Client: The target is a bacterial DUF2250 domain-containing protein: MRKLTPSERSILDRLIFPESFDVIQEETELAYGELRDDIINLMNSRLIEVVESEQSPKNSIQWFDSDNIKESTYRITKSGIKHMKQVKR

My starting antibody Fv, numbered sequentially along each chain, is: VH: QVQLQQSGPRLVRPSQTLSLTCAISGDSITNEDYYWSWIRQSPSRGLEWLGRTYAAGGVTNDYAVSVKSRITVNPDTSRNQFTLQLNSVTPEDTALYYCAREVNELDIFYFDYWGQGTLVTVSS VL: QSALTQPASVSGSPGQSITISCTGTSSDKGVRESATWYQQHPDKAPKVLLYYVSKRASGVSSRFSGSKSGNTASLTISGLQAEDQADYHCSSALSISTWVFGGGTKLTVL

Backbone model:
Amino acid sequence: MRKLTPSERSILDRLIFPESFDVIQEETELAYGELRDDIINLMNSRLIEVVESEQSPKNSIQWFDSDNIKESTYRITKSGIKHMKQVKR
Amino acid sequence: QVQLQQSGPRLVRPSQTLSLTCAISGDSITNEDYYWSWIRQSPSRGLEWLGRTYAAGGVTNDYAVSVKSRITVNPDTSRNQFTLQLNSVTPEDTALYYCAREVNELDIFYFDYWGQGTLVTVSS
Amino acid sequence: QSALTQPASVSGSPGQSITISCTGTSSDKGVRESATWYQQHPDKAPKVLLYYVSKRASGVSSRFSGSKSGNTASLTISGLQAEDQADYHCSSALSISTWVFGGGTKLTVL
């Protein structure tokens, strides 16, 4: 089980409910590039997943890639919640 | 049957440290399914979550922003208990303090067992 | 600041239904997704009634039900009884590591 960085923990902490990229950025105060890279790493580790937006259900994004990252909505997975219980760095 | 038994002083002077202990029976503080929380209640603030500890396989603590600079929650696995320390108290810290077992899973978030409560008065 | 707003008091007569609201801010999705309700009688610790907005905790009467609309969760008590007179608290997770409570509602059964 890999260790979470402080920025990754901050992101996961906000994702108990679905949140857009822009809201995550506002709440964590991460720079765009740092947030983008953390999202990619969290997605690759399956600690977060892309979900349908409540505010735009007809325009939901079904697939994740680097071109869609800013327009996607994310939520923590069960595996992500288990990783949040590990010792902080 | 899970029970949480609280102990500690009920009168604390301003600027001192408030210390309370919660002893657990019927479960283990190292149970991987639960966090262990402190919550307080006052007429002016209602119920207020203060912080928690998780002690399975290592220790993780989380604290409310309002008290983060002054609070420490420590598990004691050998005694199956956990403590609250709140530094630099003022009369605004006067409250009924509870310990509680916290359920925190995807879509399931509540406190299922509570201690009996300890009224702590902060006054000179 | 309190993140969740409840009415300070509500009242009803035996046999009636009453509803207690719990409202978060528009940016606070936790109340509509994870609202939890506690009943607290005088000199007792709170006891969980509902979690995940509408699910009843073990042993809780079906007279207690929950619902949501927008940023508001609601607790409804049907068939009011004298023993329902108590304080009622809503709570929500703001994040995985952070909780908030409403200010509480005193229910009087007349």

Consultant: Every structure and outcome here is predicted, and nothing rests on measured binding.

Client: Heavy E32 only grazes target K85. Can I order E to D at heavy position 32 without worrying about losing binding?

Consultant: Yes, predicted binding holds steady. The shorter acid forms a salt bridge with target K82, apparently for no net benefit. The starting design remains the current lead.

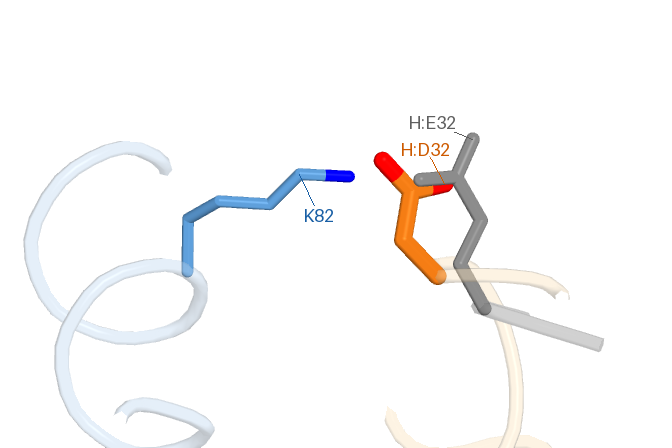
E to D at heavy position 32 near target K82, with the old side chain gray, the new one orange and the target blue. Each close-up shows one of several predicted models, with close polar atoms joined by dashes; a bond that most other predictions lack is treated as absent in the text.

Client: Heavy V59 brushes target V87, and light E33 rests against target F17. Is V to Y at heavy position 59, with E to A at light position 33, a gain-of-affinity pair?

Consultant: No, predicted affinity is about unchanged, so neither is kept. The tyrosine finds no stable partner, while alanine still meets F17, suggesting that contact needs no acid.

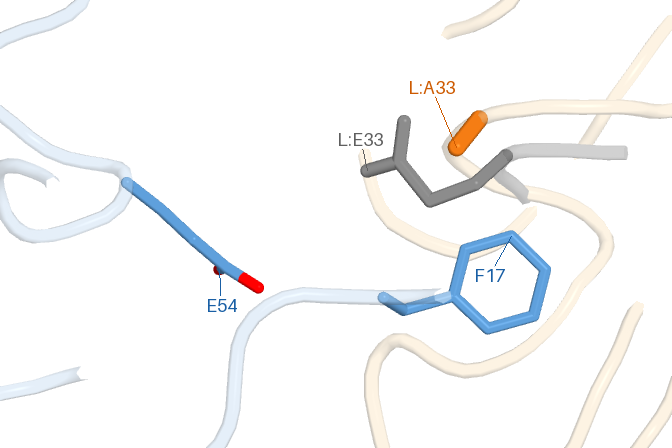
E to A at light position 33, with target F17 and E54.

Client: Light A93 skims target I16 and F17, and light S95 hydrogen-bonds to target D13. Is the mutant with A to L at light position 93 and S to R at light position 95 predicted to bind more strongly?

Consultant: Yes, it appears stronger in the predictions and becomes the current lead. Leucine packs against F17. Arginine forms a salt bridge with D13 and lies against target R14, despite their like charges. Fuller packing may help, but neither substitution can take the credit alone.

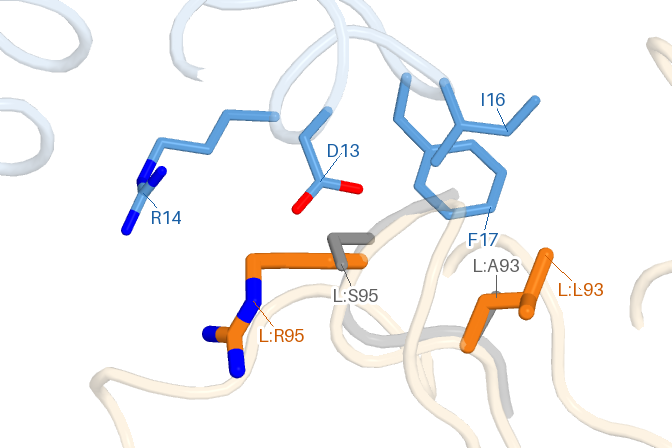
A to L at light position 93 and S to R at light position 95, with target D13, R14, I16 and F17.

Client: Heavy Y54 leans on target K85, and light K29 forms a salt bridge with target E19. Does Y to E at heavy position 54, with K to Y at light position 29, sacrifice binding strength?

Consultant: Yes, predicted strength falls sharply, so the current lead stays. The mutant cannot be placed reliably on the target. Removing both an aromatic contact and a charge pair is a plausible cause.

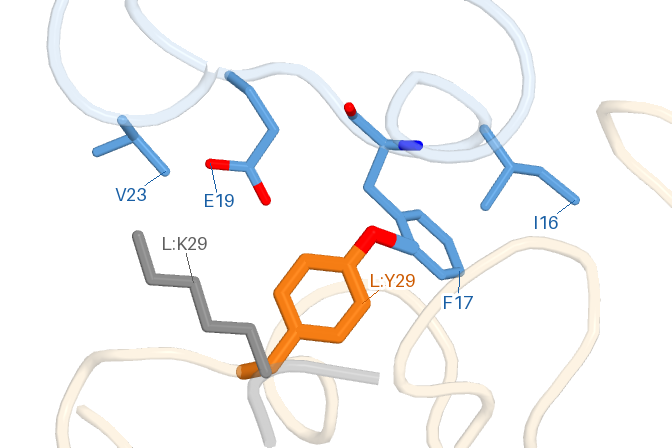
K to Y at light position 29, with target F17, E19 and V23.

Client: Heavy E105 and D107 form salt bridges with target K85 and R75, respectively. Should E to Q at heavy position 105, with D to W at heavy position 107, be considered a gain-of-binding mutant?

Consultant: No, it is predicted to be neutral and is set aside. Neither new residue holds a contact, and light R95 loses its bridge to target D13. New contacts may compensate: heavy N104's backbone bonds to K85, and light K29 and R32 meet target F17.

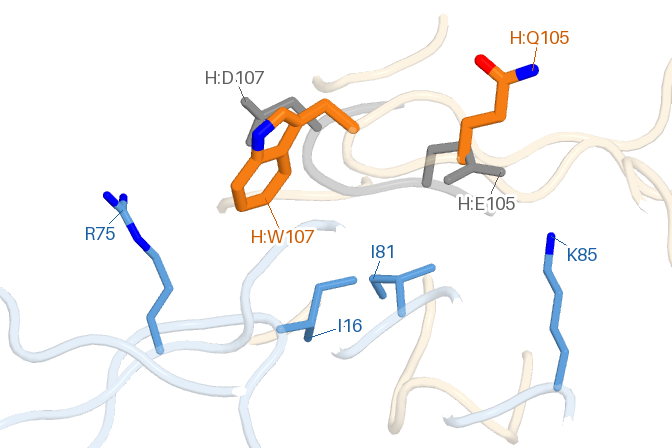
E to Q at heavy position 105 and D to W at heavy position 107, with target R75 and K85.

Client: Heavy L106 sits against target K78 and I81. Can I order L to W at heavy position 106 without losing binding?

Consultant: Yes, binding is expected to hold, though the current lead keeps leucine. Tryptophan also reaches target R75, while light R95 loses its bridge to target D13, perhaps an even trade.

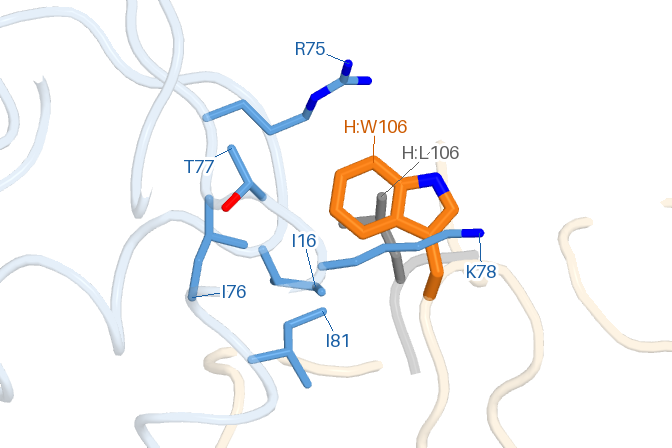
L to W at heavy position 106, with target R75, K78 and I81.

Client: Heavy E32's backbone now bonds to target K85, and light K29 pairs with target E19. Does E to D at heavy position 32, with K to R at light position 29, gain affinity?

Consultant: No, modelled affinity is much the same, and neither is adopted. Both contacts survive, probably because one uses the backbone and the other retains its positive charge.

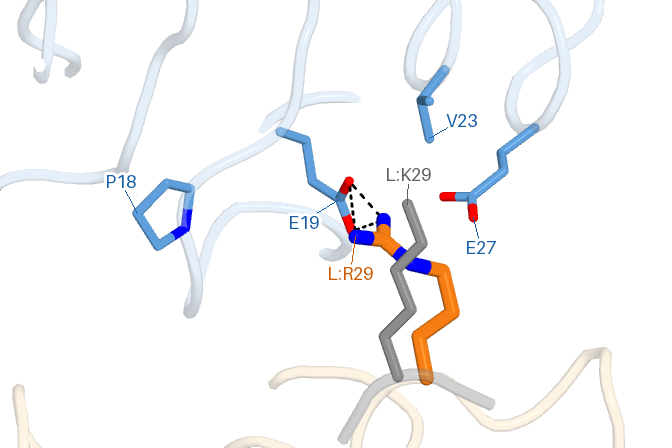
K to R at light position 29, with target E19 and E27.

Client: Light I96 nestles against target D13, I16 and I76, its backbone bonding to D13. Is I to R at light position 96 predicted to bind more strongly?

Consultant: No, it is predicted to bind more weakly, so isoleucine stays. Arginine keeps those contacts, reaches target I81 and M84, and bonds to the backbone of target L15 and I16. However, heavy N61 and D62 release target K88, and light S34 leaves target F17. Fitting a long, charged side chain into this hydrophobic patch may disturb the wider interface.

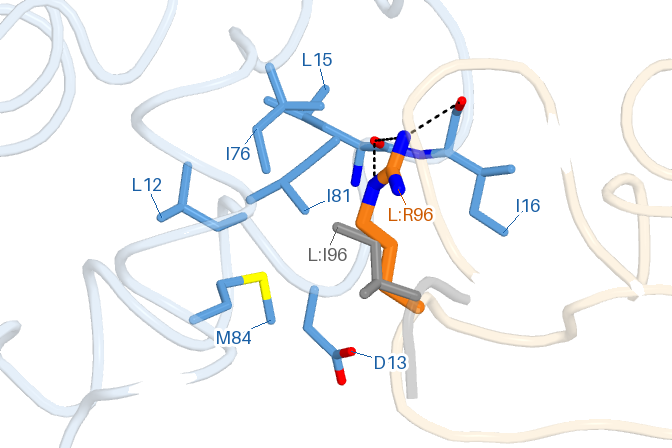
I to R at light position 96, with target D13, I16, I76, I81 and M84.

Client: Heavy T60, in CDR-H2, hydrogen-bonds to the backbone of target K85 and Q86 and touches target K88. Should T to N at heavy position 60 be considered a gain-of-binding mutant?

Consultant: Yes, it gains predicted binding and becomes the current lead. Asparagine adds hydrogen bonds to K88 and the backbone of target M84, and packs against K85 and Q86. Its amide, both donor and acceptor, seems well placed for this stretch.

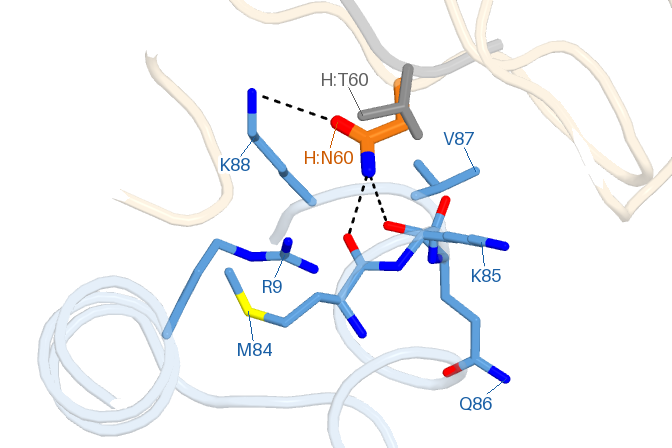
T to N at heavy position 60, with target M84, K85, Q86 and K88.

Client: Heavy N60 holds that network, and light R95 lies against target D13 and R14. Does N to S at heavy position 60, with R to N at light position 95, sacrifice strength?

Consultant: Yes, the predicted loss is large, and both are dropped. Serine, probably too short, loses the network. Light N95 hydrogen-bonds to D13 but gives up R14. Either change could contribute.

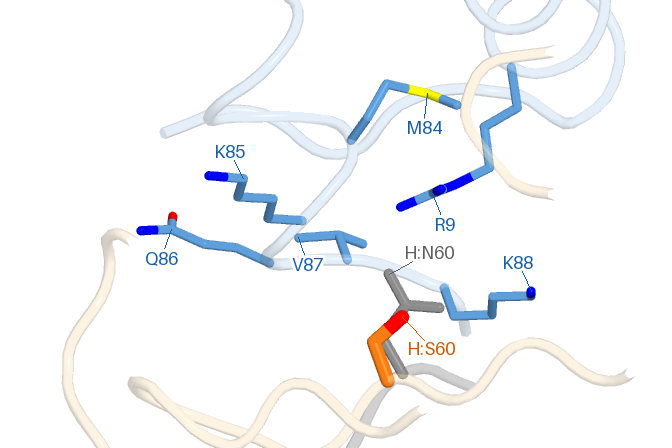
N to S at heavy position 60, with target M84, K85, Q86 and K88.

Client: Heavy N31 has no lasting target contact, while heavy N60 has its network. Should N to S at heavy position 31, with N to T at heavy position 60, count as a gain in binding?

Consultant: No, it loses predicted binding, so the current lead stands. Serine makes no steady contact either, and threonine forfeits the hydrogen bonds to target M84 and K88. That reversal likely explains the drop.

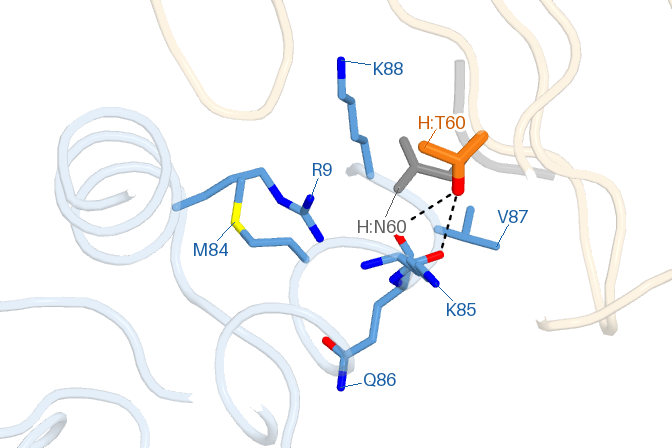
N to T at heavy position 60, with target M84, K85, Q86 and K88.

Client: Heavy N104, in CDR-H3, grazes target I81 and K85. Can I order N to L at heavy position 104, plus N to S at the unengaged heavy position 31, without losing binding?

Consultant: Yes, binding is expected to improve, and both enter the current lead. Serine stays unengaged and leucine makes only the same glancing contacts, although heavy L106 regains I81. A nonpolar neighbor may suit I81, but the contacts don't clearly explain the gain or assign it to one substitution.

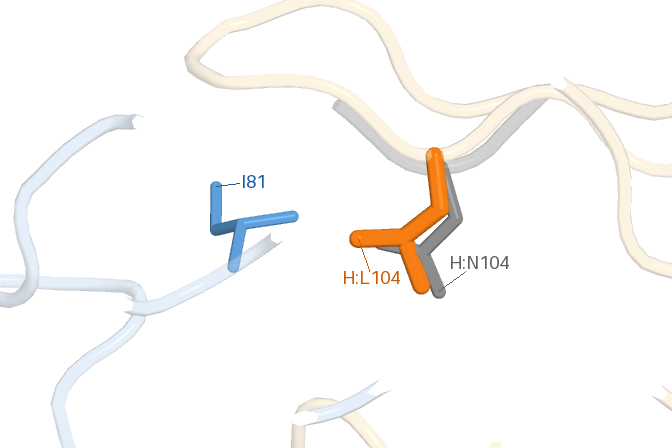
N to L at heavy position 104, with target I81.

Client: Heavy Y54 rests on target K85, and light S97 bonds to target D13 through backbone and side chain. Is Y to E at heavy position 54, with S to F at light position 97, a gain-of-affinity pair?

Consultant: No, it greatly reduces predicted affinity and is not kept. No dependable binding arrangement emerges. Both mutants with heavy E54 fare this way, which casts suspicion on it, but phenylalanine also removes a hydroxyl that bonds to D13.

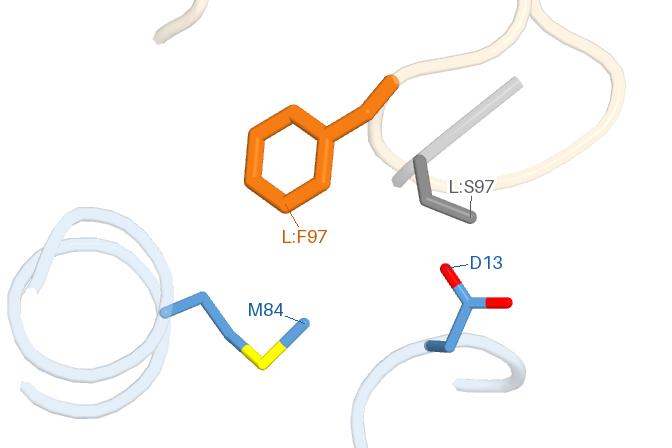
S to F at light position 97, with target D13 and M84.

Client: Heavy L104 skims target I81 and K85, and light S34 touches target F17. Is L to W at heavy position 104, with S to V at light position 34, predicted to bind more strongly?

Consultant: No, predicted binding is far weaker, so the current lead is unchanged. Tryptophan packs against target I16 and I81, and valine keeps F17. Yet the salt bridges from heavy E105 to K85 and light R95 to target D13 disappear, perhaps because the added bulk shifts the loops.

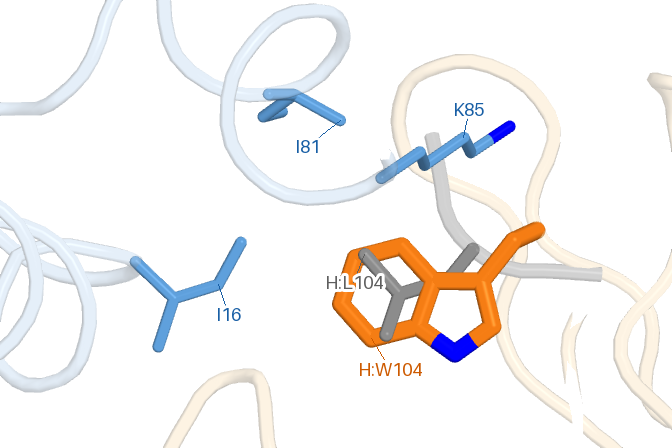
L to W at heavy position 104, with target I16, I81 and K85.

Client: Light L93 now only brushes target I16 and F17, as heavy L104 does target I81 and K85. Does L to D at light position 93, with L to W at heavy position 104, sacrifice strength?

Consultant: Yes, a great deal of predicted strength, so neither is carried forward. Tryptophan contacts target I16, I81, M84 and K85, while aspartate hardly reaches F17. Heavy N60 loses its hydrogen bond to target K88, and light I96 its bond to the backbone of target D13. Crowding by tryptophan would fit both mutants carrying it, though an acid beside hydrophobic residues may also cost.

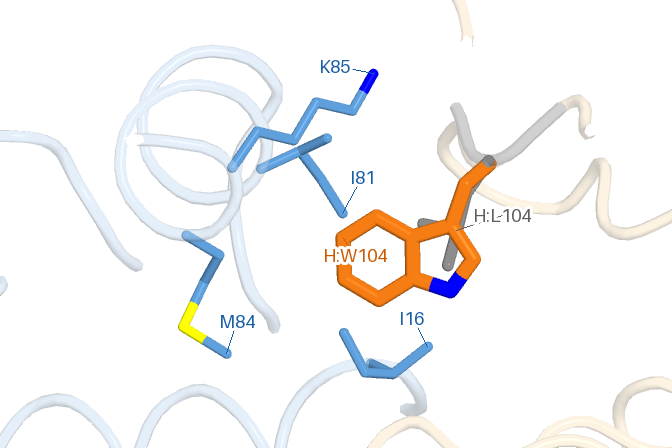
L to W at heavy position 104, with target I16, I81, M84 and K85.

Client: Which design is best overall?

Consultant: The current lead, with heavy S31, N60 and L104 and light L93 and R95. It is predicted to bind far better than the start, with a confidently modelled interface: VH: QVQLQQSGPRLVRPSQTLSLTCAISGDSITSEDYYWSWIRQSPSRGLEWLGRTYAAGGVNNDYAVSVKSRITVNPDTSRNQFTLQLNSVTPEDTALYYCAREVLELDIFYFDYWGQGTLVTVSS VL: QSALTQPASVSGSPGQSITISCTGTSSDKGVRESATWYQQHPDKAPKVLLYYVSKRASGVSSRFSGSKSGNTASLTISGLQAEDQADYHCSSLLRISTWVFGGGTKLTVL

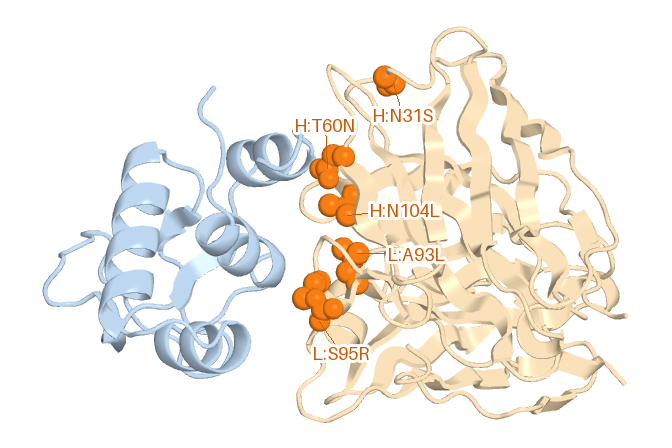
The final complex, with the target pale blue, the binder pale orange and side chains that differ from the start as orange spheres.

Client: What does this target want from a binder?

Consultant: The predictions most clearly favor an amide at heavy position 60, bonding along target M84 to K88, and hydrophobic isoleucine at light position 96, against target I16 and I76. Nearby, they favor light L93 and R95 as a pair, with light S97's hydroxyl on target D13. They also favor retaining aromatic heavy Y54 on target K85 and a positive charge at light position 29 for target E19, though that evidence comes from paired substitutions.

They argue against serine or threonine at heavy position 60 and arginine at light position 96, and less certainly against glutamate at heavy position 54 and tryptophan at heavy position 104. Extra contacts from a bulky residue can come at the expense of bonds elsewhere.